Point mutants of a minibinder against a Cellulomonas SUKH-3 domain protein

The binder covers a surface of strands and loops on the target, a SUKH-3 domain containing protein from Cellulomonas. Phenylalanines give this surface a hydrophobic patch, bordered by a loop bearing serine and histidine and by a group of aspartates and arginines. The binder is a 91-residue minibinder. All structures and binding outcomes described here are computer predictions, and none has been measured.

Target sequence: MASSARALLRRAGWSPDREIDVAPVVDRLLGLGYPVFPSLEQFLKEFYGLVVRSEDGTKAITFDLESVQHQTDAEFCREYAAEIGRPLTPVGTHSHMVVMIDAHGGFWGSFDLDYGYKGDDIEQAVRSILIDPPRLFDRRLPD

Starting binder sequence: GPDIVRVTVLLDGVEQESVELPKGDHLYSEAMLFVLDVAEEIRAAIGPSDKEISVRLVNLNTGREQSFVLPATPEEVREKDKEINAIIAAL

In silico complex, binder last:
């Protein structure tokens, strides 16, 4: 049977009641120059620290800042945010793609100048990245 | 439709994996995500090594070919980003 996004999240250790102390993560994001907004805080509380794997185990999304800090920075993310028209902050990685959340709770993926929408919530994002991925990117920053 | 580019990752000249991608605005990023994923799998399988990872790209419609040596670390790949992009754009 194919796993749903919710099933993959539960295998990673997620539950609806999960609640971690996000103050250290939020402080670090602010210190790095990223915006913080309610959808980000709610997401981190529930999902930070999880590694969500695909059904066959070959793909993963890692929700931590250690991998993010090697893949992007606040200046680069501000460029995506300007094109999107919303505040945007990275929350994790899938391989070398940065996964980001916007102030409306939507998810985005980026690599270099290329980016694309991944869904309106975490379940849609997990589906788009780990279960039934379309083409990776459909937008590009100006050179 | 767009030309099709075959991207192949090689270890000391021996082909490991390939993918076919459309030539277009997103070719660099799609190719490099594939390449970096394959390189990570290779390095995990063989451990620390002096073996060279390289990339061959062939436009299957025109026969144009490009290649480059993949730098050892993701940081070095980012530093050479413009050089690699230019190589890929020449296809």
């Amino acid at each position: 049977m194919a796993s749903s996004a919710r099933a993959l999240l539960r295998r990673a250790g997620w539950s609806p009641d999960r609640e971690i102390d996000v103050a250290p993560v939020v402080d670090r994001l602010l210190g790095l120059g990223y915006p913080v907004f309610p959808s980000l805080e709610q997401f981190l509380k529930e999902f930070y620290g999880l590694v969500v794997r695909s059904e066959d185990g070959t793909k993963a999304i890692t929700f931590d800042l250690e991998s993010v800090q090697h893949q992007t920075d606040a200046e680069f993310c501000r460029e995506y945010a300007a094109e999107i028209g919303r505040p945007l902050t990275p929350v994790g990685t899938h391989s070398h793609m940065v996964v980001m959340i916007d102030a409306h709770g939507g998810f985005w993926g980026s690599f270099d100048l290329d980016y694309g929408y991944k869904g309106d919530d975490i379940e849609q994002a997990v589906r788009s990245i780990l279960i039934d991925p379309p083409r990776l990117f459909d937008r590009r920053l100006p050179d | 439709g767009p030309d099709i580019v075959r991207v192949t990752v090689l270890l000391d000249g021996v082909e490991q994996e390939s993918v076919e991608l459309p030539k277009g605005d997103h070719l660099y990023s799609e190719a490099m995500l594939f390449v970096l994923d394959v390189a990570e799998e290779i390095r995990a399988a063989i451990g620390p090594s002096d073996k060279e990872i390289s990339v061959r790209l062939v436009n299957l419609n025109t026969g144009r070919e490009q290649s480059f040596v993949l730098p050892a670390t993701p940081e070095e790949v980012r530093e050479k980003d413009k050089e690699i992009n230019a190589i890929i754009a020449a296809l």

In the starting design, the binder's first helix supplies most of the interface. Its M32, L33 and L36 rest against target F111, its H26 and S29 hydrogen bond to target D114, and its D37 hydrogen bonds to target S95. The second helix passes near target D112. Each mutant is made from the running best, initially the starting design, and compared with it.

Mutant 1. With E40D, computed binding goes up. The glutamate in the binder's first helix only grazes target H96, whereas aspartate forms a hydrogen bond to it. The charge is the same, so the gain probably comes from the shorter side chain placing its carboxylate where the histidine can use it. E40D is carried forward.

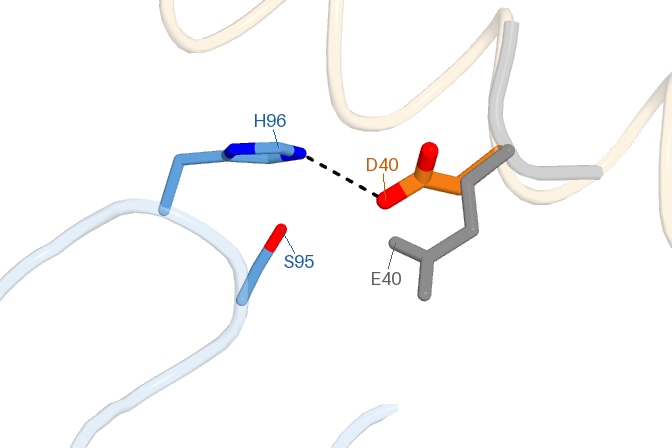
E40D beside target S95 and H96, with the old side chain in gray, the new one in orange and target residues in blue. The close-ups each come from a single predicted structure, whose polar contacts are dashed; the text counts only contacts that most of the models share.

Mutant 2. L36K sends computed binding down. Binder L36, in the first helix, lies against target H96 and F111, and lysine keeps those neighbors. Its methylene groups can stand in for some of leucine's surface, but a charged tip is probably costly beside the phenylalanine ring. Leucine stays.

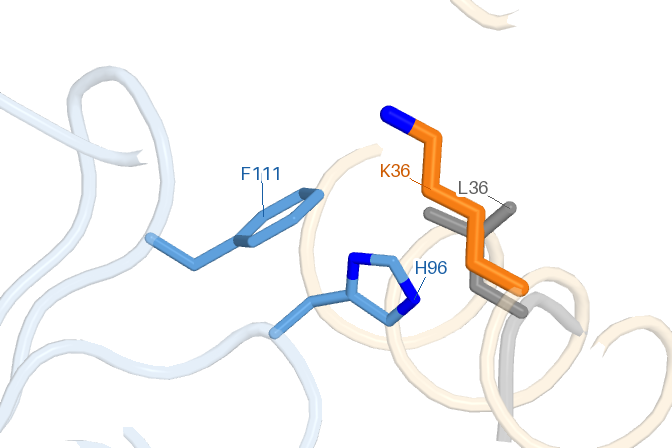
L36K with target H96 and F111.

Mutant 3. Computed binding goes down with D40L. Leucine is branched like aspartate but has no polar side-chain atoms, so the hydrogen bond to target H96 gives way to a glancing contact. This suggests that the carboxylate matters more here than the space it fills.

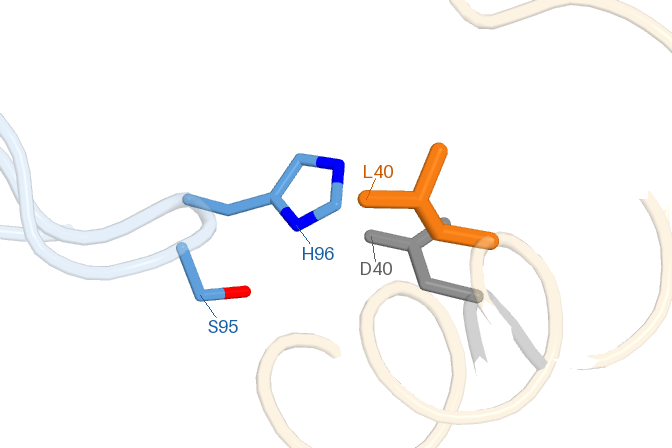
D40L next to target S95 and H96.

Mutant 4. For D40A, computed binding goes down. Alanine loses the hydrogen bond to target H96 and makes no lasting contact in its place. So small a residue is unlikely to crowd the site, which points to the missing polar interaction as the cause. The running best keeps D40.

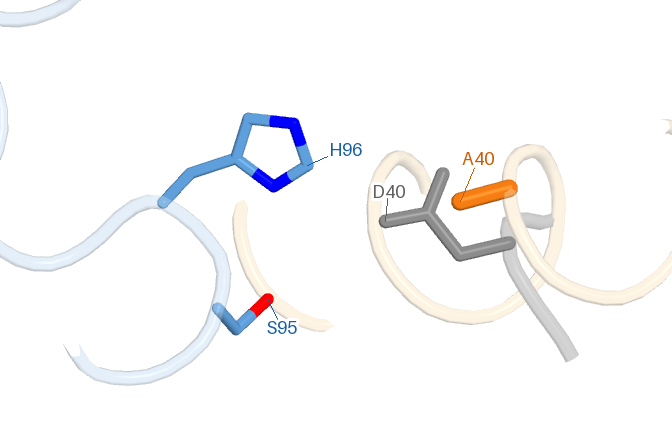
D40A with target S95 and H96.

Mutant 5. N85K, in the binder's second helix, takes computed binding up. Asparagine has no consistent contact with the target, while the longer, positive lysine forms a salt bridge with target D112. It also comes near the like charge of target R140, but the attraction appears to outweigh that repulsion. The running best becomes E40D+N85K.

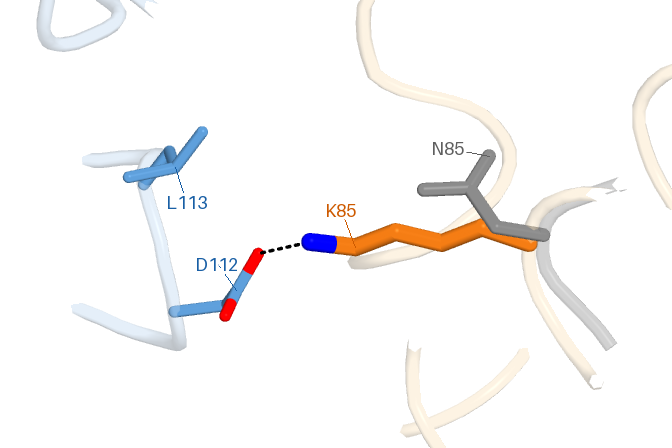
N85K alongside target D112 and L113.

Mutant 6. With H26E, computed binding goes down sharply. Binder H26, early in the first helix, hydrogen bonds to target D114 and sits against target F137 and D138. Glutamate merely brushes target D114, R135, F137 and R140. The likely cost combines the lost hydrogen bond, the lost ring packing and a negative charge brought toward the target's aspartates.

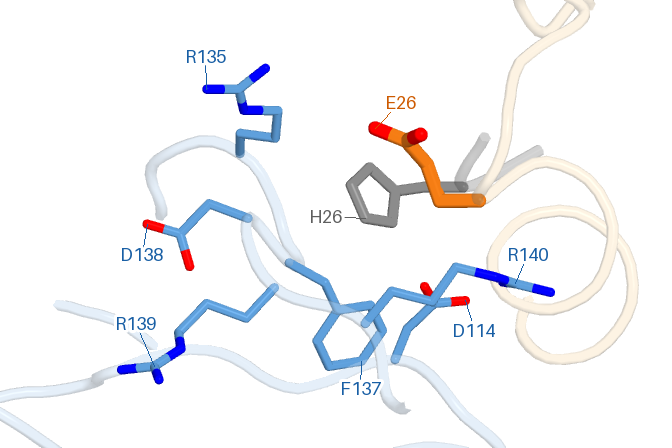
H26E among target D114, R135, F137, D138, R139 and R140.

Mutant 7. Computed binding goes up with E41R. Neither residue at this first-helix position holds a contact with the target, so the contacts do not explain the gain. Reversing the charge might alter longer-range electrostatics or the helix itself, but that is conjecture. The running best is now E40D+E41R+N85K.

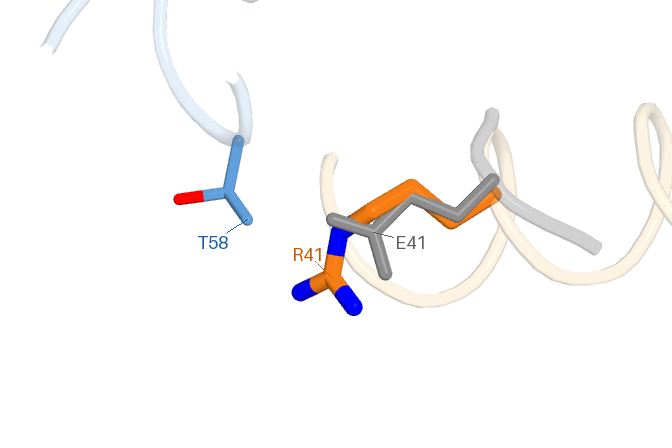
E41R shown with target T58.

Mutant 8. S29T drives computed binding far down. Binder S29, in the first helix, fits against target F111, D114 and F137, hydrogen bonding to the F111 backbone and to D114. Threonine keeps the bond to D114 but loses the backbone bond, and binder H26 loses contact with target R139. The added methyl group may be hard to accommodate in so close a fit.

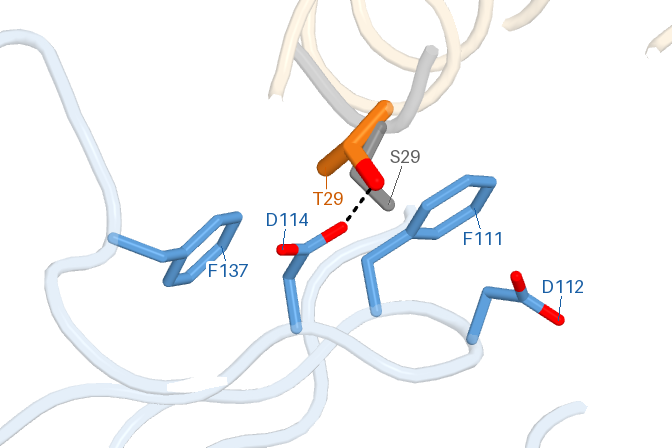
S29T amid target F111, D112, D114 and F137.

Mutant 9. L33F leaves computed binding about level. From the middle of the first helix, leucine touches target H96, M97, F111 and F137. Phenylalanine gives up target F137 and gains target S95 and L136, while binder S29 loses its bond to the target F111 backbone. The gains and losses may cancel, and the running best retains L33.

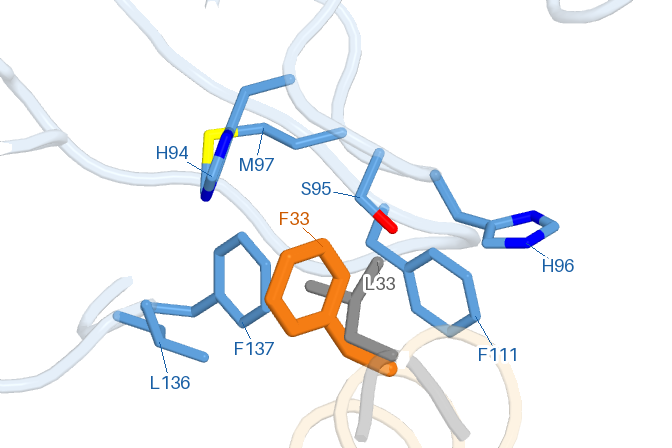
L33F with target S95, H96, M97, F111, L136 and F137.

Mutant 10. For L36F, computed binding goes down steeply. The ring contacts target H96 and F111, as leucine does, but neighboring binder D37 loses its hydrogen bond to target S95. Hydrophobicity alone seems insufficient at position 36, where a larger, rigid side chain may disturb how the helix sits against the target loop.

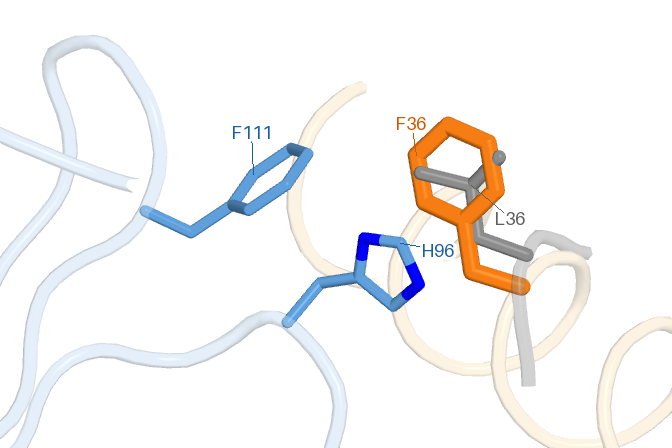
L36F beside target H96 and F111.

Mutant 11. D37L brings computed binding down. Leucine still touches target S95 from the first helix but cannot accept a hydrogen bond from it as aspartate can. Binder S29 also loses its bond to the target F111 backbone. The target serine appears to be better served by a polar partner.

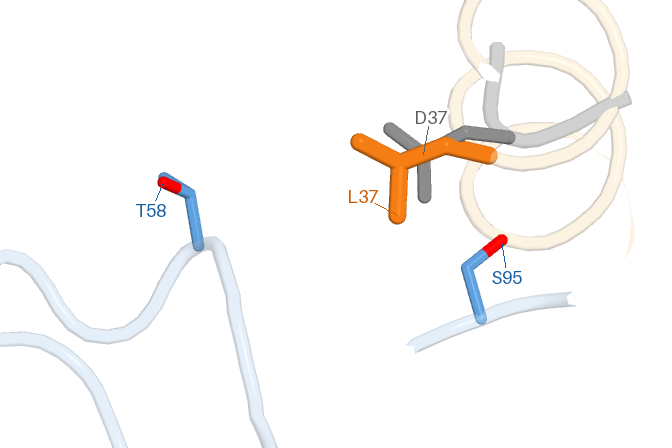
D37L with target T58 and S95.

Mutant 12. Computed binding goes down with D40E, which restores the starting residue. Glutamate only skims target S95 and H96, losing the hydrogen bond to the histidine, and the bond from binder D37 to target S95 goes too. This agrees with mutant 1 and suggests that the shorter acid has the better reach for this loop.

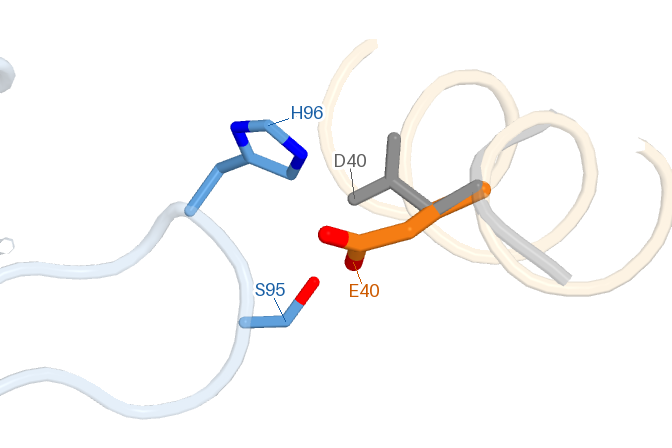
D40E near target S95 and H96.

Mutant 13. With S29I, computed binding goes down. Isoleucine lies against target F111 and F137 but lacks serine's hydrogen bonds, and the binder shifts on the target. Binder H26 leaves target D114 and F137 for target P134, while binder D25 meets target L136 and binder Y28 meets target F111. As with threonine, a branched side chain seems to fit poorly. The new contacts may explain why this drop is smaller.

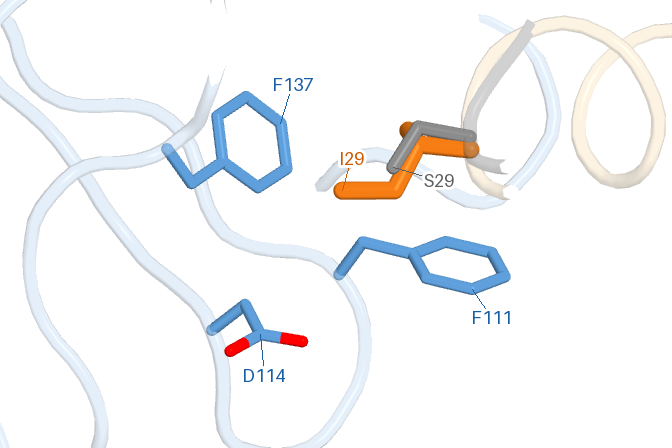
S29I with target F111, D114 and F137, the old binder superimposed on the new pose.

Mutant 14. K85R moves computed binding down. Arginine preserves the salt bridge to target D112 and lies near target R140, as lysine does in mutant 5. Elsewhere, binder Y28 parts from target D112, and binder S29 loses its bond to the target F111 backbone. The broader guanidinium group may form its salt bridge at the expense of these contacts.

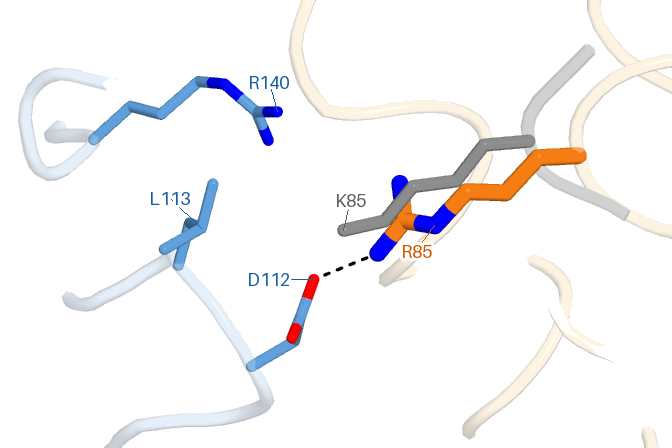
K85R alongside target D112, L113 and R140.

Mutant 15. Computed binding goes down for D37Q. Glutamine stays in contact with target S95 but does not hydrogen bond to it, although an amide is capable of doing so. Taken with D37L, this suggests that the bond depends on aspartate's length, its charge or both.

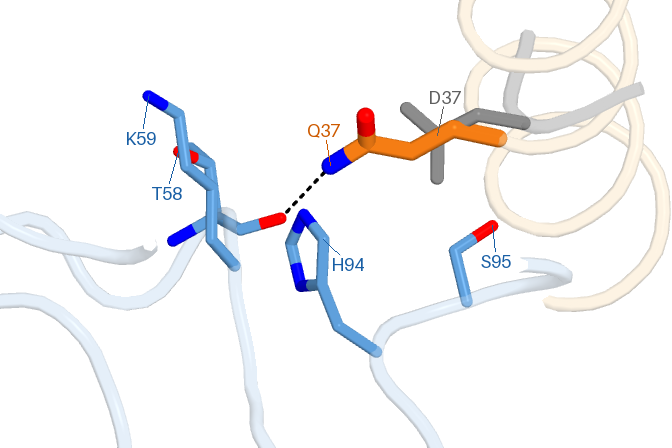
D37Q with target T58, K59, H94 and S95.

Mutant 16. L36D takes computed binding down by a large margin. Aspartate touches target H96 but no longer reaches target F111. Binder Y28 also loses contact with target D112, and binder S29 loses its bond to the target F111 backbone. A short, charged side chain probably leaves the aromatic surface uncovered and is itself costly to bury.

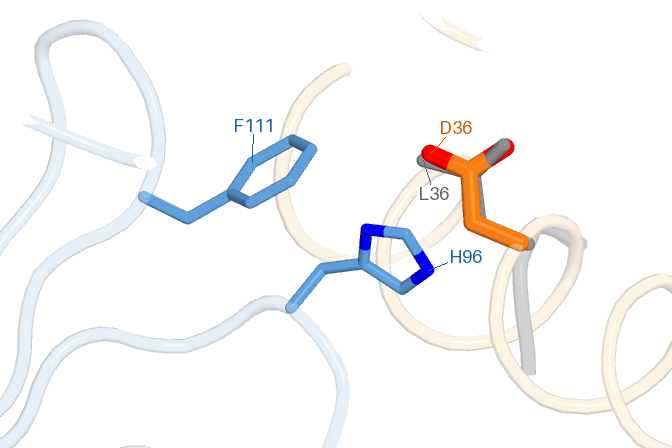
L36D next to target H96 and F111.

Mutant 17. With E30A, computed binding is essentially unchanged. Binder E30, in the first helix, forms a salt bridge with target R135 and rests on target L136 and F137. Alanine keeps only a faint contact with target L136, which binder P22 now touches. The salt bridge may contribute little, or the new contact may compensate. The running best keeps E30.

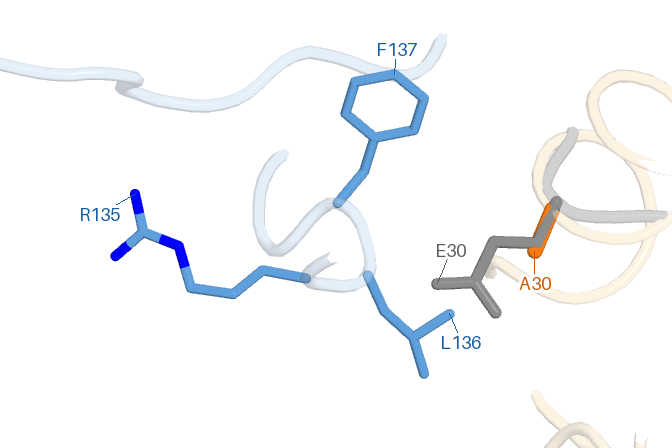
E30A with target R135, L136 and F137.

Mutant 18. K85T sends computed binding down. Threonine is short and neutral and makes no stable contact with the target, so the salt bridge to target D112 disappears, along with binder Y28's contact with that residue. The result supports the inference from mutant 5 that lysine's reach and charge are useful here, and K85 stays.

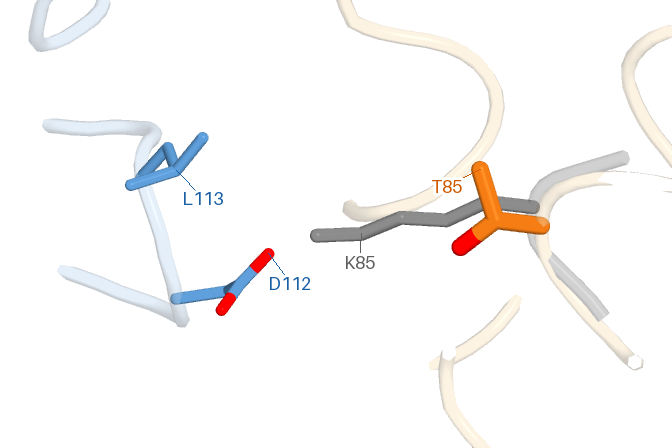
K85T beside target D112 and L113.

The best design overall is mutant 7, E40D+E41R+N85K. Its computed binding is far above that of the starting design, and its interface is predicted with confidence.

Final binder sequence: GPDIVRVTVLLDGVEQESVELPKGDHLYSEAMLFVLDVADRIRAAIGPSDKEISVRLVNLNTGREQSFVLPATPEEVREKDKEIKAIIAAL

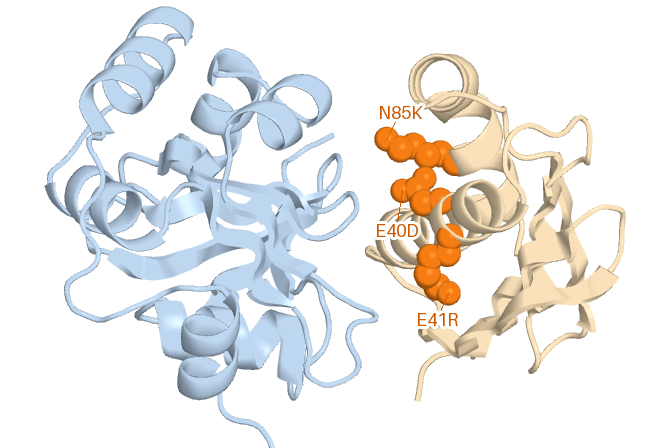
The whole final complex, with the target in pale blue, the binder in pale orange and the side chains that differ from the start as orange spheres.

Against this target, the predictions favor a helix that covers target F111 and F137 and places closely fitted polar groups on either side. At one end, they favor histidine at binder position 26 and a small serine at 29, both hydrogen bonding to target D114. In the middle, they favor leucine at binder position 36 against target H96 and F111, while position 33 accepts leucine or phenylalanine. At the other end, aspartates at binder positions 37 and 40 suit target S95 and H96. Lysine at binder position 85 adds a salt bridge to target D112, and arginine at binder position 41 is favored without an evident contact. The salt bridge from binder E30 appears dispensable.

The changes most disfavored by the predictions are glutamate at binder position 26, threonine at 29, and phenylalanine or aspartate at 36. Isoleucine at 29 and lysine at 36 also lower computed binding, as do the tested replacements for binder D37, D40 and K85. Keeping the charge is not enough in these models: glutamate for aspartate at 40 and arginine for lysine at 85 both fall short, so the predictions favor matching side-chain length and shape as well.